Mutating a nanobody against At1g01640

The target is the BTB/POZ domain-containing protein At1g01640 from Arabidopsis thaliana.

Target sequence: MTEAEQKAAFLGGLVVSFKEQMHTDVLVKPGEEAPPIPTHKAVLAARSKVFRNMLDSDECKTSPEESITLPDLSHDELKSLLEFLYSGNLKAPYNQYRSLYLAADKYDISYLQDVCRNHFIASLSSRNVLDILELASIPCDTILKDAAINHIVKHMEEVVVPMKYETFVQRNPDLSVEITRAYLRETKAKAKDHGAPLNGNTRPRIW

Starting nanobody, numbered sequentially along the chain: QVQLVESGGALVQPGGSLRLSCAASGFTFSDYAMRWYRQAPGKEREWVAGINPSGSTISYEDSVKGRFTISRDDARNTVYLQMNSLKPEDTAVYYCAAKSYFGRYDYWGQGTQVTVSS

Folding the sequences together gives this model.
């Protein structure tokens, strides 16, 4: 067993303390009617300065049970977020990633946002790239935004010909301008670096 | 009722400075990311700057980096845009926007005119 594996097993006791509700000292409530989730203040405060501030607030300290509410998350999404704070491993189904990505930005959990961003980058396709670009614009995530625009530019016809693009432009005229400008820059760069003719054949260029 | 009211737009000389303000009411300001956009005459509206709800994530359009600073004051429900080293190409109507994270409505202000000319 490597030293890294030994350290991971040692830290695994923190995950057990969450799952078995051992010595919890705060309740975390989702945005829906569902049981609050017992949690540890130390873990919340260590992972998020926003949670630290919420725990220090008069609202938390004066409630009948010490609690904080994350109103934009379902119970299952909240459970996935809380488990991530203990383990550092995101084991959520992919349909939660949009909410967890946005929550990670809202609550300043940068590693969770990185994990979700990397998933969205790895999953980019011509079918989803406009949705991912819209998503990235919400927190102004320039890393994800640039990855999405680069994919669009490389697959321009596949992305802009379908009717979905017209709806996207109506909602996002500013992003549509950015896409067009990025495409023009790429087209000018390719014109300067244009590839050699096919083997043995050269065609005249049109002027 | 939701309101975003921009102020601080003016005529300034190149190299000058302005501070724009956007006062918000009618919604939970601390739950929203805030944005500044601008629209020059005859052009499409473009994004300028953004700040997330906590204030920890800030981003800028490339042409304003190092010259513009976005900030927010949740106690006053106000977002600011400090604009330094202004150039004629910064001339535009500047709009404040509140961006919903979880599918709620986005809100827009009416805009404030900034003119940079000698």
């Amino acid at each position: 067993m490597t030293e890294a594996e030994q350290k991971a097993a040692f830290l695994g006791g923190l995950v057990v303390s969450f799952k078995e509700q051992m010595h919890t000292d705060v309740l975390v409530k989702p945005g829906e009617e569902a049981p609050p989730i017992p949690t540890h203040k130390a873990v919340l405060a260590a992972r998020s300065k926003v949670f630290r501030n919420m725990l220090d607030s008069d609202e938390c300290k004066t409630s009948p049970e010490e609690s904080i509410t994350l109103p934009d998350l379902s119970h299952d999404e909240l459970k996935s977020l809380l488990e991530f704070l203990y383990s550092g491993n995101l084991k959520a189904p992919y349909n939660q990633y949009r909410s967890l990505y946005l929550a990670a930005d809202k609550y300043d959990i940068s590693y969770l946002q990185d994990v979700c961003r990397n998933h969205f980058i790895a999953s980019l396709s011509s079918r989803n790239v406009l949705d991912i670009l819209e998503l990235a614009s919400i927190p102004c995530d320039t890393i994800l935004k640039d990855a999405a625009i680069n994919h669009i530019v490389k697959h321009m016809e596949e992305v802009v010909v379908p009717m979905k693009y017209e709806t996207f432009v109506q909602r996002n005229p500013d992003l549509s301008v950015e896409i067009t400008r990025a495409y023009l820059r790429e087209t000018k760069a390719k014109a300067k670096d244009h590839g050699a003719p096919l083997n043995g054949n050269t065609r005249p260029r049109i002027w | 009722q939701v309101q975003l009211v921009e102020s601080g737009g003016a005529l300034v000389q190149p190299g000058g400075s302005l501070r724009l303000s956007c006062a918000a009411s009618g919604f939970t300001f601390s739950d929203y990311a805030m944005r500044w956009y601008r629209q020059a005459p005859g052009k499409e509206r473009e994004w300028v700057a953004g700040i997330n709800p906590s204030g920890s994530t800030i981003s800028y359009e490339d042409s304003v980096k190092g010259r513009f600073t976005i900030s927010r004051d949740d106690a006053r429900n106000t977002v600011y845009l400090q604009m330094n080293s202004l150039k004629p190409e910064d001339t535009a109507v500047y709009y404040c926007a509140a961006k919903s994270y979880f599918g709620r409505y986005d809100y827009w202000g009416q805009g404030t005119q900034v003119t940079v000319s000698s």

Every structure and every effect on binding here is a computed prediction, not a measurement.

1. Problem: Is predicted binding up, down or flat after A33S/N52S/P53S/Y105F? Solution: Up, and this candidate becomes the current lead. In the binder's CDR1 loop, A33 only grazes target I138, whereas serine adds a hydroxyl and hydrogen-bonds to that residue's backbone. In CDR2, N52S trades hydrogen bonds with target D105 for packing against target P139. Position 53 still just brushes the target, and position 105 in CDR3 has no stable contact. Elsewhere, binder T57 gains a hydrogen bond to target D105, and binder Y37 meets target D174. The four mutations arrive together, so none can claim the credit.

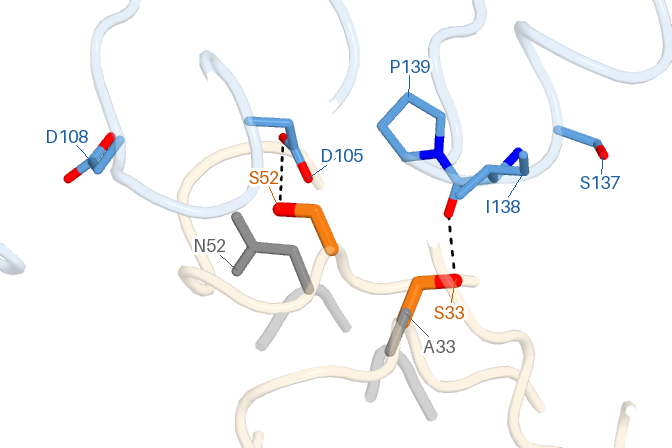
N52S and A33S beside target D105, D108, S137, I138 and P139, with old side chains in gray, new ones in orange and target residues in blue. Here and below, any dashes link polar atoms that lie close in one sampled model; only those that persist from model to model count as bonds in the text.

2. Problem: Does G103E/R104G/F105Y help or hurt modelled binding? Solution: Neither, so the current lead stays. These CDR3 positions make no lasting contact before or after; the starting salt bridge from binder R104 to target D72 is already absent in the lead. Elsewhere, the binder loses salt bridges to target K106 and R181 but gains packing against target C140 and I206, shifts that may offset each other.

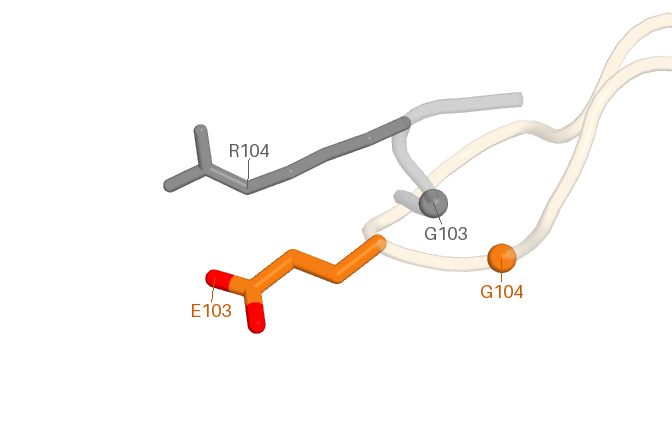
G103E and R104G, with no target residue close enough to draw.

3. Problem: Would I51M/T57K/Y101L make a stronger or weaker candidate? Solution: Far weaker, the prediction suggests, and it is dropped. In the current lead, Y101 in CDR3 rests against target L102, D105, I138 and P139. Both it and T57 in CDR2 hydrogen-bond to target D105, while binder I51 hardly reaches target C140. The mutant cannot be placed reliably, so its contacts are unknown. Losing tyrosine's broad ring and hydroxyl is a plausible cause, though either CDR2 mutation could contribute.

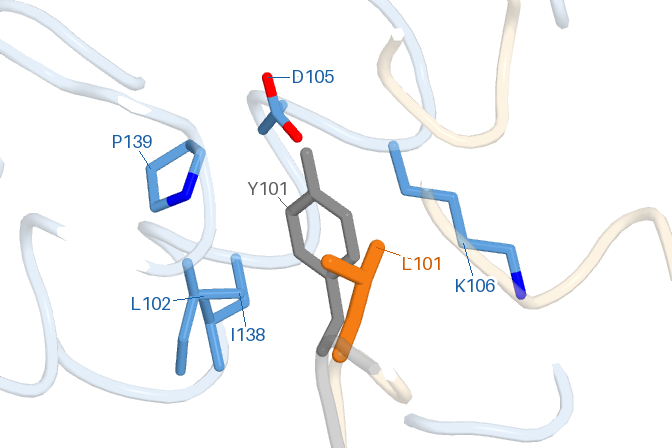
Y101L with target L102, D105, K106, I138 and P139.

4. Problem: Which better describes S56N/F105Y, a stronger predicted binder than the current lead or a weaker one? Solution: Neither; it comes out about equal and is not kept. In CDR2, asparagine preserves serine's hydrogen bond to target D108 and adds some packing there, to no evident benefit. Binder position 105 has no settled partner with either ring.

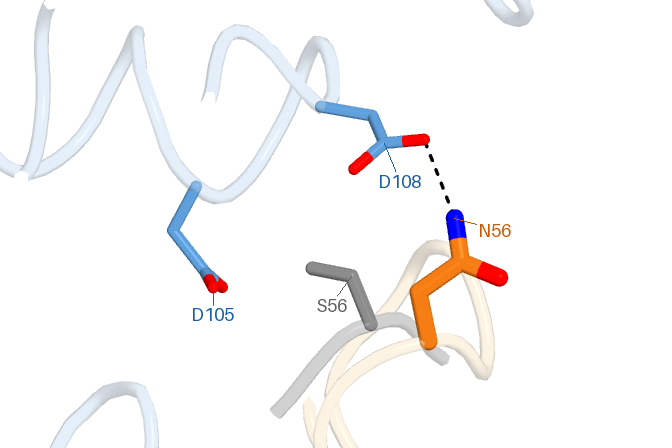
S56N with target D105 and D108.

5. Problem: Does computed binding rise, fall or hold after G103R/R104G? Solution: It rises, and this candidate becomes the current lead. The arginine moves one step back along CDR3, yet neither position holds on to the target before or after, so contacts do not explain the gain. Glycine allows backbone shapes that other residues resist, and moving it might help the loop present neighbouring Y101 and F102. However, candidate 2 also moves the glycine, with different accompanying mutations, and gains nothing.

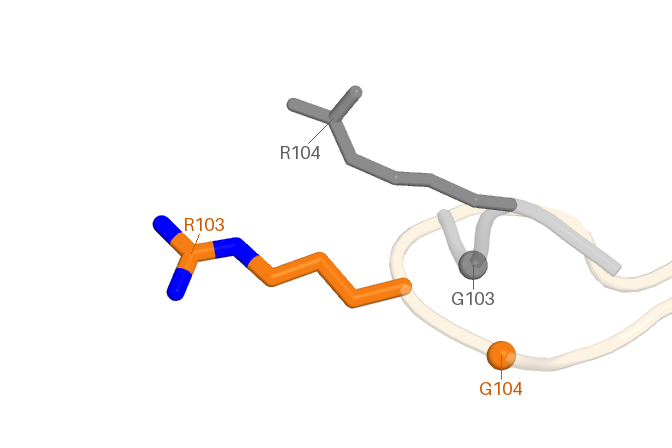
G103R and R104G, with no target residue within drawing range.

6. Problem: Is R103G/G104K expected to help or hurt binding? Solution: It hurts in the model, and the current lead stands. Again, neither CDR3 position has a stable target contact in either version. Net charge is unchanged, which suggests that where the glycine and the long side chain sit matters more than simply having a positive charge in the loop.

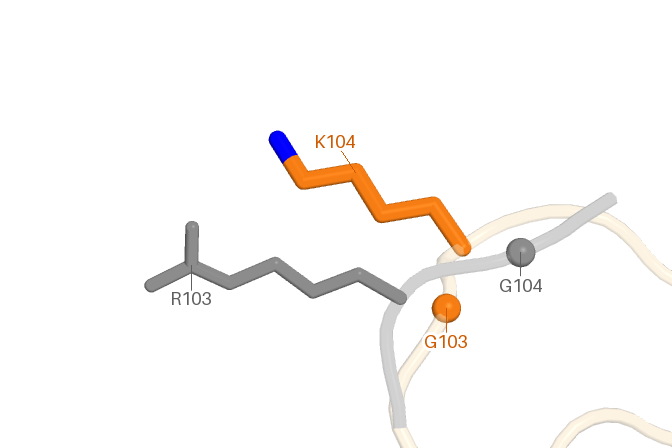
R103G and G104K, with no target residue near enough to show.

7. Problem: Would S53Q/F102I be a stronger or weaker candidate for binding? Solution: Far weaker, by prediction, so it is discarded. In the current lead, F102 in CDR3 nestles against target D72, S99, L102 and A103, a mostly helical patch, while S53 in CDR2 only skims target D105 and K106. No trustworthy binding arrangement emerges for the mutant. Branched isoleucine may fail to cover the patch as a flat ring does, but the larger glutamine could also crowd the interface.

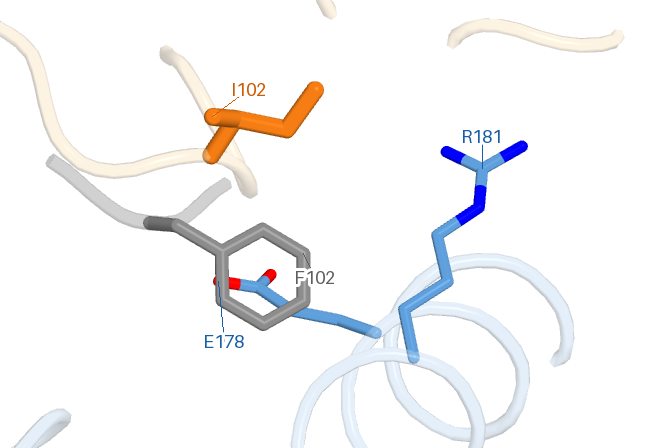
F102I, with the old binder laid onto the new pose and target E178 and R181 drawn.

8. Problem: Is S100T/R103G/G104R a stronger or weaker binder than the current lead? Solution: A weaker one in the model, and it is set aside. Binder position 100 grazes target I138 either way, and positions 103 and 104 still lack stable partners. Binder D31 loses its salt bridge to target K106, while binder R35 gains packing on target C140. This candidate undoes the swap from candidate 5, which could account for the decline without any harm from S100T.

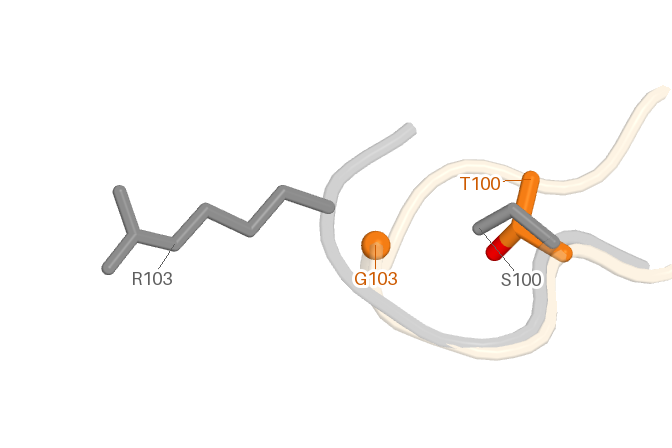
S100T and R103G, with no target residue close enough to appear.

9. Problem: Up, down or flat: where does predicted binding go after S33V/R103E? Solution: Slightly up, making this the current lead. Valine in CDR1 gives up serine's hydrogen bond to the backbone of target I138 and only brushes that residue, so the bond appears dispensable. Binder position 103 remains unengaged. Framework W47 gains packing against target W207 and binder S53 bonds to the backbone of target K106, while salt bridges to target K106 and R181 disappear. The small gain cannot be assigned to either mutation alone.

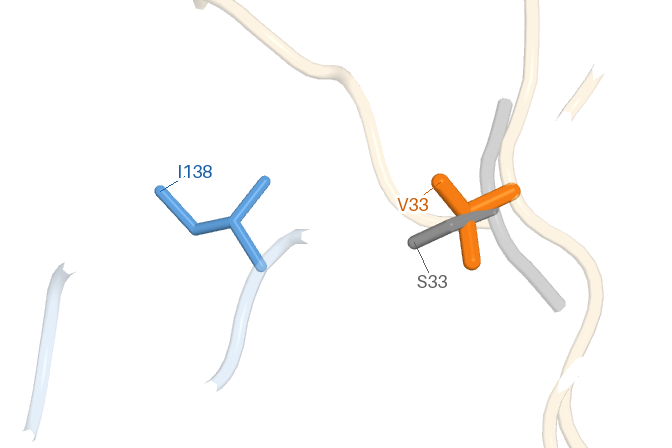
S33V beside target I138.

10. Problem: Does S30D hurt or help computed binding? Solution: Neither, and the current lead keeps its serine. This CDR1 position has no persistent contact with either side chain. Binder D31 regains its salt bridge to target K106 and binder S56 bonds to target K49, but binder W47 leaves target W207, with no net benefit.

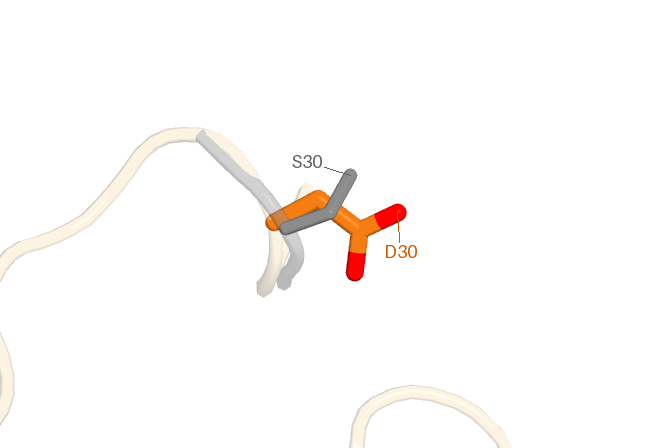
S30D, with no target residue in drawing range.

11. Problem: Would E103S give a stronger or weaker candidate? Solution: Neither; predicted binding seems equivalent, and E103 stays. Neither side chain engages the target steadily, and a new hydrogen bond from binder S56 to target K49 brings no clear advantage. The negative charge at this CDR3 position therefore looks unnecessary.

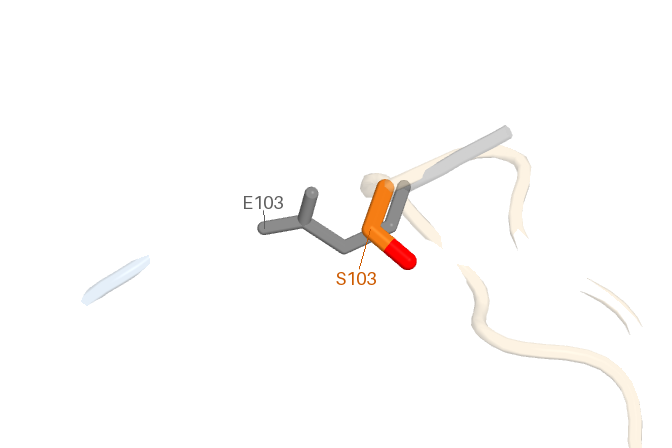
E103S, with no target residue near enough to draw.

12. Problem: Is S56K better described as a stronger or a weaker binder than the current lead? Solution: Neither; it is modelled as equivalent and is not carried forward. Lysine might seem a natural partner for acidic target D108, but it merely lies against it, replacing serine's hydrogen bond without forming a salt bridge. Salt bridges to target K106 and R181 return elsewhere, while binder W47 loses contact with target C140 and W207.

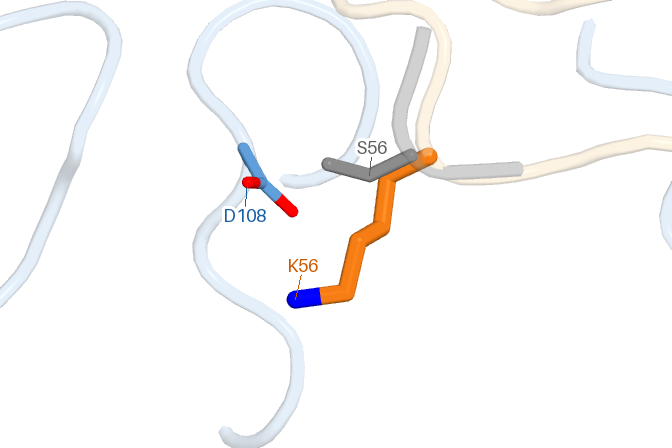
S56K beside target D108.

13. Problem: Is expected binding up, down or flat after F105Y alone? Solution: Flat, so the current lead is unchanged. The added hydroxyl finds no steady partner from this CDR3 position, consistent with candidates 2 and 4. Polar contacts to target R181 and K49 appear elsewhere as packing against target W207 goes.

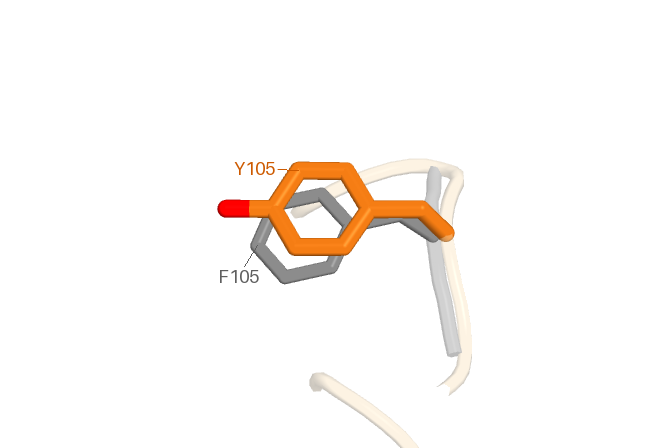
F105Y, with no target residue close enough to show.

14. Problem: Does K99M/E103R help or hurt predicted binding? Solution: Neither, and the pair is not adopted. In CDR3, methionine loses lysine's packing against target I138, while R103 only just reaches target D72. Among several other shifts, binder R35 now leans on target I138, which may compensate.

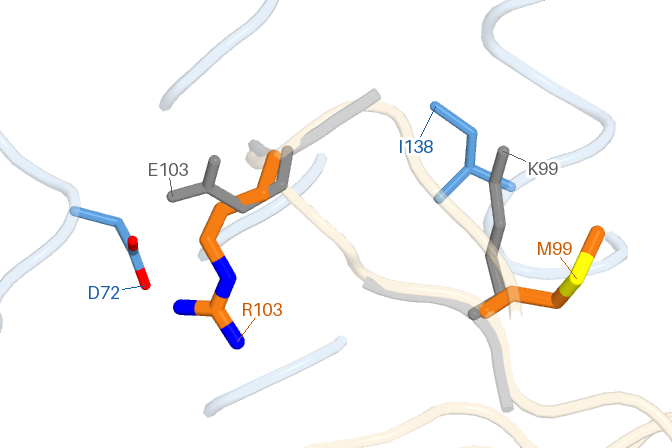
K99M and E103R with target D72 and I138.

The best design overall is candidate 9, which carries A33V/N52S/P53S/G103E/R104G/Y105F relative to the start. It is predicted to bind far better than the starting nanobody, with a confidently modelled interface.

Final sequence: QVQLVESGGALVQPGGSLRLSCAASGFTFSDYVMRWYRQAPGKEREWVAGISSSGSTISYEDSVKGRFTISRDDARNTVYLQMNSLKPEDTAVYYCAAKSYFEGFDYWGQGTQVTVSS

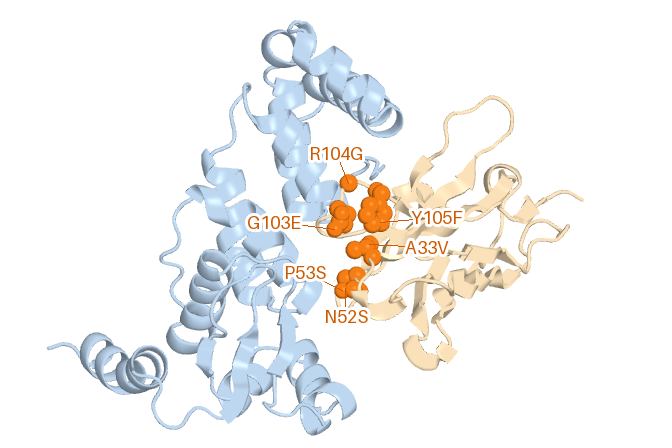
The whole final complex, with the target in pale blue, the binder in pale orange and side chains that differ from the start as orange spheres.

What does this target want? The predictions favor two aromatic residues in CDR3: Y101, which lies against target L102, D105 and K106 and hydrogen-bonds to D105, and F102, which covers target D72, S99, L102 and A103. Small polar residues suit CDR2, where S53 bonds to the backbone of target K106 and S56 to target D108, although position 56 also accepts asparagine or lysine.

Other binder contacts are never tested by mutation. R35 bonds to the backbone of target S137 and I138, W47 rests on target C140, I206 and W207, and D62 forms a salt bridge with target R205.

Beside the aromatic pair, the predictions favor glycine at binder position 104, with glutamate, serine or arginine at 103. They offer little reward for the changes tried at binder positions 30, 56 and 105. They disfavor G103 followed by lysine or arginine and, most strongly, the combinations that replace Y101 or F102 with an aliphatic side chain.